Mutating a minibinder against holo-[acyl-carrier-protein] synthase

The only tryptophan in this gammaproteobacterial holo-[acyl-carrier-protein] synthase lies in the site addressed here, among nonpolar side chains, charged helical residues and a glycine-containing loop. The binder was a helical protein of 94 residues. All structures were predicted, and every effect on binding was computed from them rather than measured.

Target: MIVGIGSDLVHISRIEAVLERQGEAFAKRILRSEEFETFCQKNNPRQRAAFLAKRFAAKEALSKALKTGIGKVSWQHILVSNTASGAPEMTLSDEALKVFSTLGAKNIHLSLSDEQDMALAFVVLSA

Starting binder: SNGLTDEEEAELLEQVKELRPLLYQAIEELSKGKGAIPADDVARVISMNGMTDLLIMFPGYQAEIGDDDKLYSYDDIDELMAVFLKTIKELKNR

This is the structural model for those sequences.
């Protein structure tokens, strides 16, 4: 049973512009330290912006699926990682986990895509 | 390219126009008579209305999430709208 759904589209160039203006502080607000390590390993600014855009979109989409938006549910409560096969997955903590549990959700289904200047995330929460 | 098209600019300007009354209404509903709301509530309104570019531009989102002592009054919302308009102009001129 689906208990929540959310999606988000992000212009990679918009993320890149904020990174140029504000540097790593912006990335650190969105990314958990584990994700930031991967961000720093990207070879060039465009690849870093694309990585961050996908994490931004994923966390926004998750917050919409929780029906809260970002606020009390923080960027730092949401970790995006990869399985051994390379598929993206999400791990929740703190307020995000509390809301997830209160909704009766058991599973998070995440799909990430990017093409040209757009990053897309799609999140389904199932019981 | 990296600059905004005329169409993208128009869409963002319309979002700023629509957002202002939504944030005023959020103050009315959530502030409990204090006349101000924290950055968390401002960000939630922007996020739940699908205004992702404005959320990225929101200075409080970048600095003030989780700070319940930093509040946005009606005047702070008006200043935020001006910040958005300035940022949109900068992106258009790139």
């Amino acid at each position: 049973m689906i208990v929540g759904i959310g999606s988000d589209l992000v212009h990679i160039s918009r993320i890149e512009a904020v990174l140029e203006r504000q540097g790593e502080a912006f990335a650190k607000r969105i990314l958990r330290s584990e994700e930031f390590e991967t961000f720093c390993q990207k070879n060039n600014p465009r690849q870093r912006a694309a990585f961050l855009a996908k994490r931004f979109a994923a966390k926004e989409a998750l917050s919409k699926a929780l029906k809260t938006g970002i606020g009390k549910v923080s960027w730092q409560h949401i970790l995006v990682s990869n399985t051994a096969s390379g598929a993206p997955e999400m791990t929740l903590s703190d307020e995000a986990l509390k809301v997830f549990s209160t909704l009766g959700a058991k599973n998070i289904h995440l799909s990430l895509s990017d093409e040209q200047d757009m990053a897309l995330a799609f999140v389904v929460l199932s019981a | 390219s990296n600059g905004l098209t005329d169409e993208e600019e128009a869409e963002l300007l319309e979002q700023v126009k629509e957002l202002r009354p939504l944030l005023y209404q959020a103050i009315e509903e959530l502030s409990k008579g204090k006349g101000a709301i924290p950055a968390d509530d401002v960000a939630r309104v922007i996020s739940m209305n699908g205004m992702t570019d404005l959320l990225i531009m929101f200075p409080g989102y970048q600095a003030e999430i989780g700070d319940d002592d930093k509040l946005y009054s009606y005047d702070d919302i008006d200043e935020l709208m001006a910040v958005f308009l300035k940022t949109i102009k900068e992106l258009k001129n790139r």

In the starting model, binder helix 2 lay along the target's K67 to G71 loop, while helix 3 reached target R14, F56 and W75. Each step was compared with the parent sequence, the best design up to that point.

Step 1. D40->P left predicted binding about the same. In helix 2, the aspartate had rested against target G71, and proline touched both G71 and K72. Binder I65 gained contact with target W75, but I56 and Y61 lost their packing on target I15 and I70, respectively. These shifts may have cancelled, and D40 stayed.

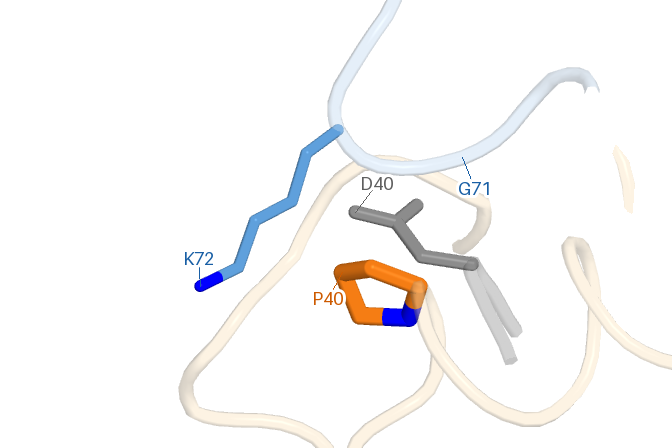
D40->P beside target G71 and K72, with the old side chain gray, the new one orange and target residues blue. In every panel, a dashed line is a polar contact in that particular model; the description keeps to bonds found in a majority of the models.

Step 2. R44->Q came out ahead in the prediction and entered the parent sequence. Both residues packed on target T68 and made a main-chain hydrogen bond with I70, so the local contacts did not explain the gain. Elsewhere, binder S47 took up packing on target I70 as Y61 gave it up, and binder E90 formed a salt bridge with target R21. Removing a positive charge near the loop's lysines may also have helped.

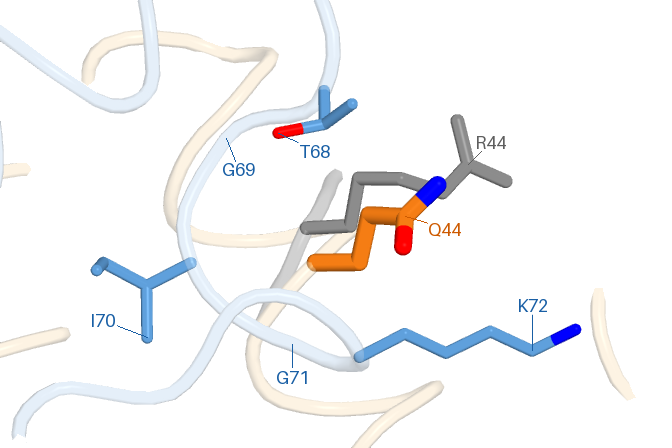
R44->Q along the target loop from T68 to K72.

Step 3. E8->F was predicted to weaken binding. The helix 1 glutamate had formed a salt bridge with target R14, which phenylalanine only grazed. The ring apparently offered nothing to replace the charge pair, and E8 was retained.

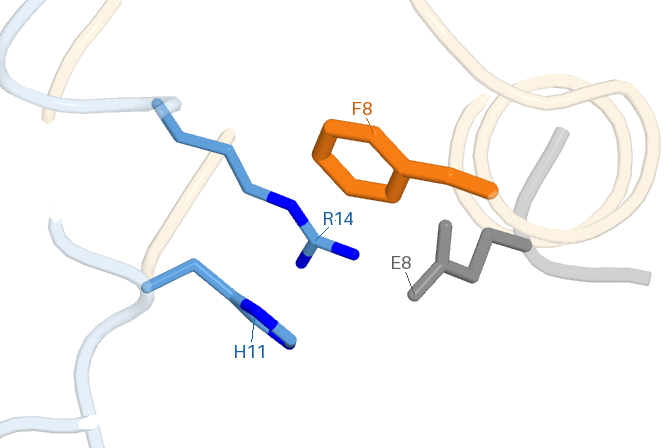
E8->F near target H11 and R14.

Step 4. With D53->N, computed binding went down. This helix 3 aspartate had packed on target R14 and formed a salt bridge with it. The variant could not be placed confidently, so its contacts were unknown. Asparagine is similar in size but neutral, which suggested that the charge mattered. D53 remained.

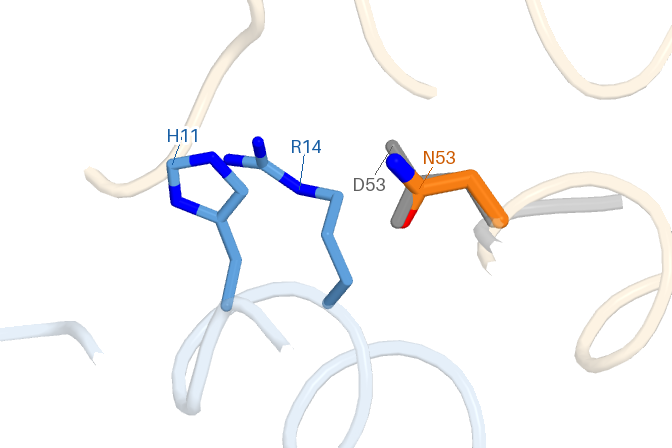
D53->N near target H11 and R14.

Step 5. G60->L made the design far more likely to bind, by the model, and was carried forward. Glycine had made no consistent contact from helix 3, whereas leucine packed on target V18, R21 and Q22. Binder P59 also gained a backbone hydrogen bond to target Q22 and packing on F26 and R29, while binder Y61 left R29. Leucine probably filled vacant nonpolar space, and it also favors a helix more than glycine does.

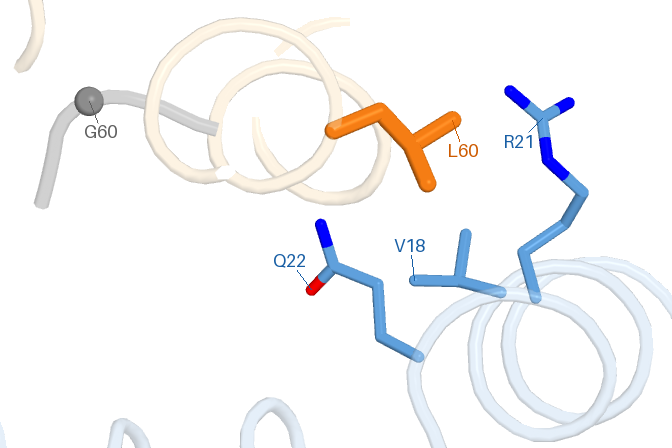
G60->L with target V18, R21 and Q22, the old binder laid onto the new pose.

Step 6. L55->Q + A63->T ranked better, and both helix 3 mutations joined the parent sequence. Q55 packed on target F56 and W75, as leucine had. Alanine had scarcely reached target Q22, but T63 packed on Q22 and A25 and hydrogen-bonded to R29. Binder P59, L60 and E64 gained packing on target I30, F26 and Q22, respectively, although I56 left target R14 and P59 lost its hydrogen bond. Neither mutation was tested alone, so the credit could not be divided.

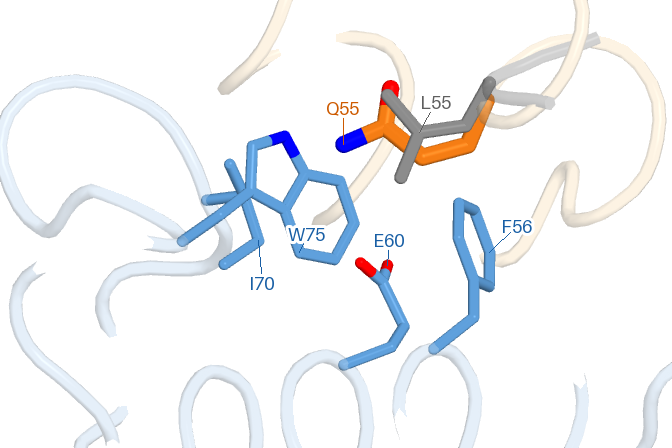
L55->Q among target F56, E60, I70 and W75.

Step 7. E64->R came out behind in the prediction. The helix 3 glutamate had formed a salt bridge with target R21 and packed on Q22. Arginine instead put a positive charge beside R21, and binder L60 lost contact with that residue. Repulsion was the likely cause, and E64 was kept.

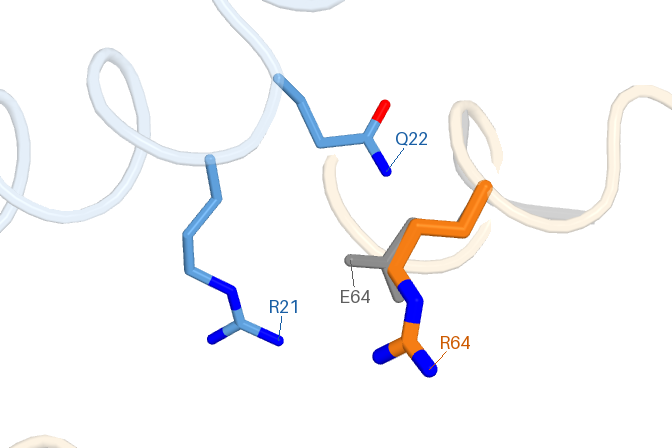
E64->R facing target R21 and Q22.

Step 8. Q62->N ranked far worse and was discarded. Either amide made only glancing contact with target R29 from helix 3. Binder P59 lost its packing on target R29 and I30, while T52 gained contact with target D8. These changes hardly accounted for so large a drop, though asparagine's poorer fit to helices may have contributed.

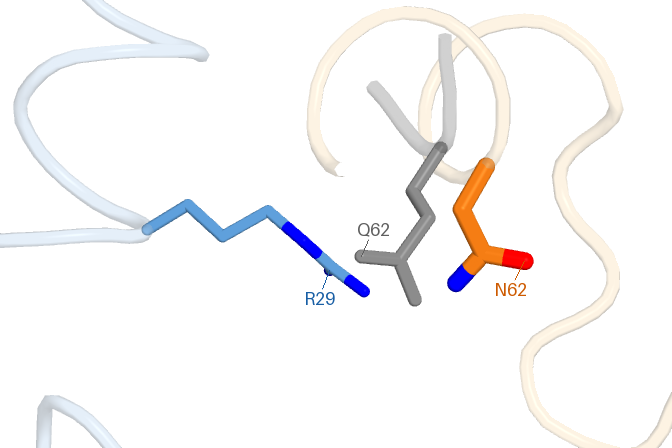
Q62->N beside target R29.

Step 9. After E90->L, computed binding was essentially unchanged. The helix 4 glutamate had formed a salt bridge with target R21, which leucine merely brushed. That bridge seemed dispensable, perhaps because binder E64 already paired with the same arginine. The parent sequence kept E90.

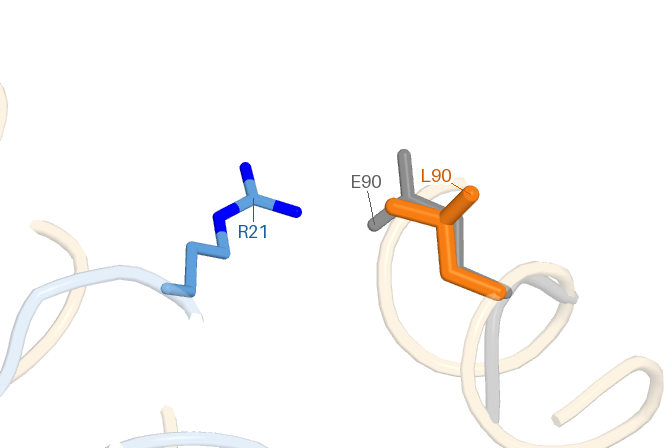
E90->L beside target R21.

Step 10. S47->H left the design less likely to bind, by the model. From helix 2, serine had packed on target G69 and I70 and hydrogen-bonded to target E60 and the I70 backbone. Histidine kept the bond to E60 and packed on E60, I70 and W75, but lost G69 and the backbone bond. Binder Q55 shifted from target W75 to E60, T52 lost its hydrogen bond to target D8, and P59 left target R29. The ring probably crowded a space suited to serine, which was retained.

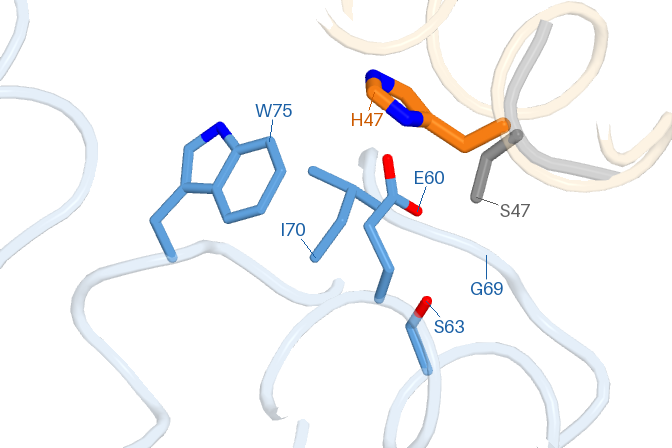
S47->H among target E60, S63, G69, I70 and W75.

Step 11. P59->A was predicted to strengthen binding and was adopted. Proline had packed on target F26, R29 and I30, and alanine touched only F26. However, binder A43 now packed on target I70, and T52 on target D8 and F56. Proline cannot donate a backbone hydrogen bond, so its removal may have let helix 3 settle more favorably.

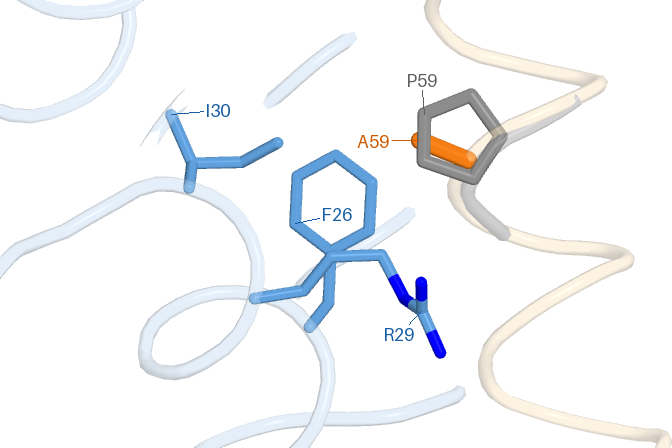
P59->A beside target F26, R29 and I30.

Step 12. T63->D lowered computed binding. Threonine had packed on target Q22 and A25 and hydrogen-bonded to R29. Aspartate kept A25, formed a salt bridge with R29 and bonded to the F26 backbone, but left Q22. Binder I56 gained packing on target V18 and F26, while L60 lost F26 and Q62 lost a backbone hydrogen bond to target R29. The new charge pair apparently did not repay these losses, so T63 stayed.

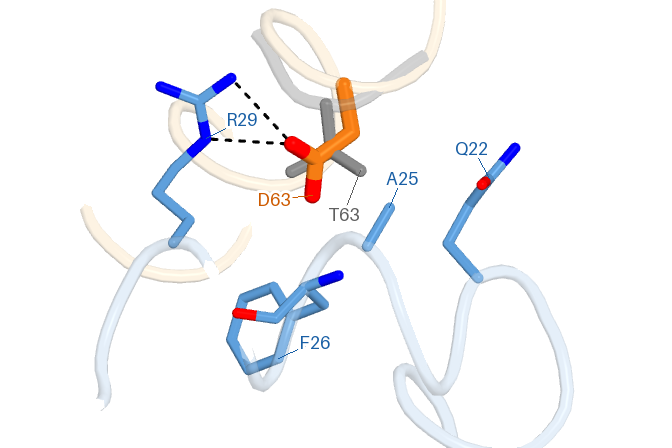
T63->D with target Q22, A25, F26 and R29.

Step 13. R94->H ranked level with the parent sequence. The binder's terminal arginine had packed on target A17 and formed a salt bridge with E20, whereas histidine made no lasting contact. An exposed pair at a mobile chain end plausibly contributed little. R94 was left in place.

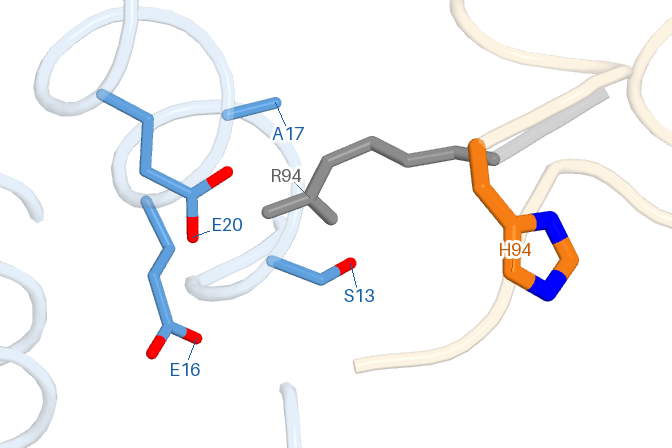
R94->H near target S13, E16, A17 and E20.

Step 14. Q44->I ranked worse. In the current parent sequence, glutamine packed on target T68 and hydrogen-bonded to its backbone. Isoleucine kept the main-chain bond with target I70 but traded T68 for G71. Binder A43, M48 and T52 also lost packing on target I70, K67 and F56, respectively. A neutral polar side chain seemed to suit this loop better than either arginine or a branched hydrocarbon, and Q44 remained.

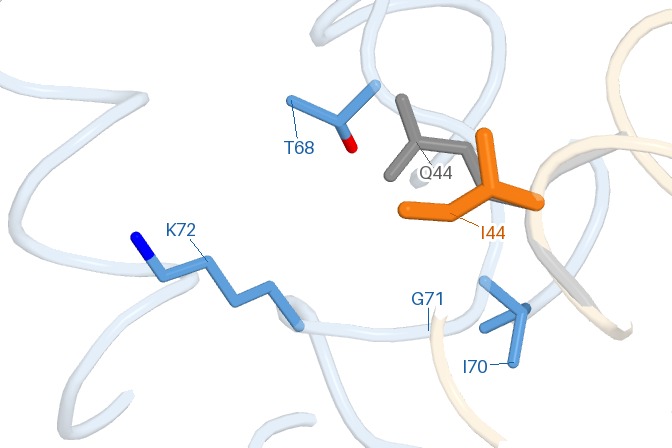
Q44->I beside target T68, I70, G71 and K72.

Step 15. D53->Y fell far behind in the prediction and was dropped. In place of aspartate's packing and salt bridge with target R14, the model offered no reliable placement of the binder. As with asparagine, the missing charge was a likely cause, and tyrosine's bulk may have added to the penalty.

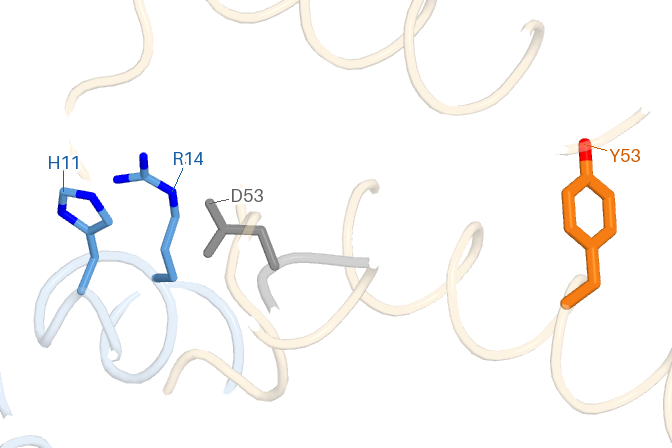
D53->Y near target H11 and R14, the variant laid onto the earlier design's pose.

Step 16. L60->I reduced predicted binding. Leucine had packed on target V18, R21, Q22 and F26. Isoleucine added a backbone hydrogen bond to Q22 but no longer reached R21, and binder L4 and E64 lost contact with target R14 and Q22, respectively. Since the two are isomers, shape probably mattered as well as nonpolar bulk. L60 was kept.

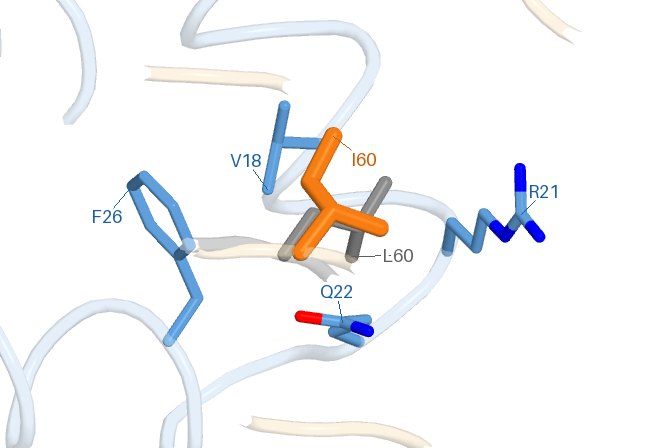
L60->I against target V18, R21, Q22 and F26.

Step 17. N2->D made no appreciable difference to the prediction. In the binder's N-terminal loop, both residues only skimmed target S13, so the added charge apparently found no partner. N2 stayed.

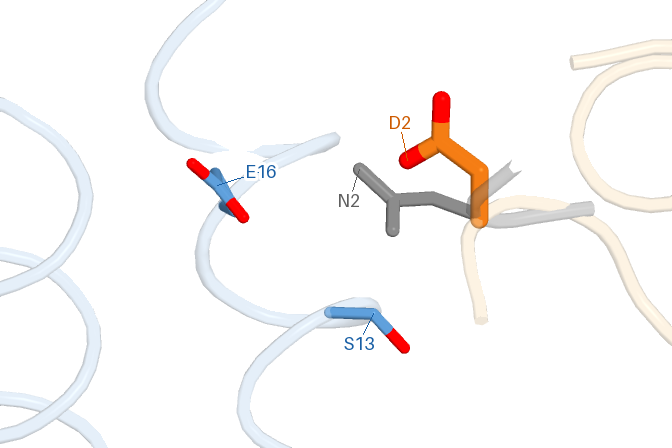
N2->D near target S13 and E16.

The best design overall came from step 11 and carried R44->Q + L55->Q + P59->A + G60->L + A63->T. It ranked far better than the start, and its interface was predicted with confidence.

Final binder: SNGLTDEEEAELLEQVKELRPLLYQAIEELSKGKGAIPADDVAQVISMNGMTDLQIMFALYQTEIGDDDKLYSYDDIDELMAVFLKTIKELKNR

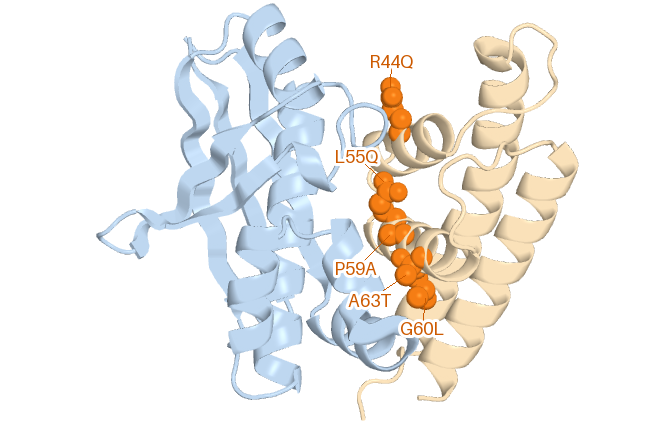
The final complex, with the target pale blue, the binder pale orange and side chains that differ from the start as orange spheres.

Against this target, the predictions favored an interface carried by binder helices 2 and 3. Helix 2 did best with neutral Q44 and small S47 along the target's T68 to I70 loop. Helix 3 needed leucine at 60 for the patch around target V18 and F26, and preferred alanine to proline at 59 and glutamine to asparagine at 62. Q55 beside target W75 and T63 beside target R29 were favored as a pair.

The model also favored acidic side chains at binder positions 8 and 53 for target R14, and at 64 for target R21, while the mutations at 2, 40, 90 and 94 mattered little. The changes to avoid were removing those key acids, placing a positive charge beside target R21, and introducing histidine at binder 47, aspartate at 63, or isoleucine at 44 or 60.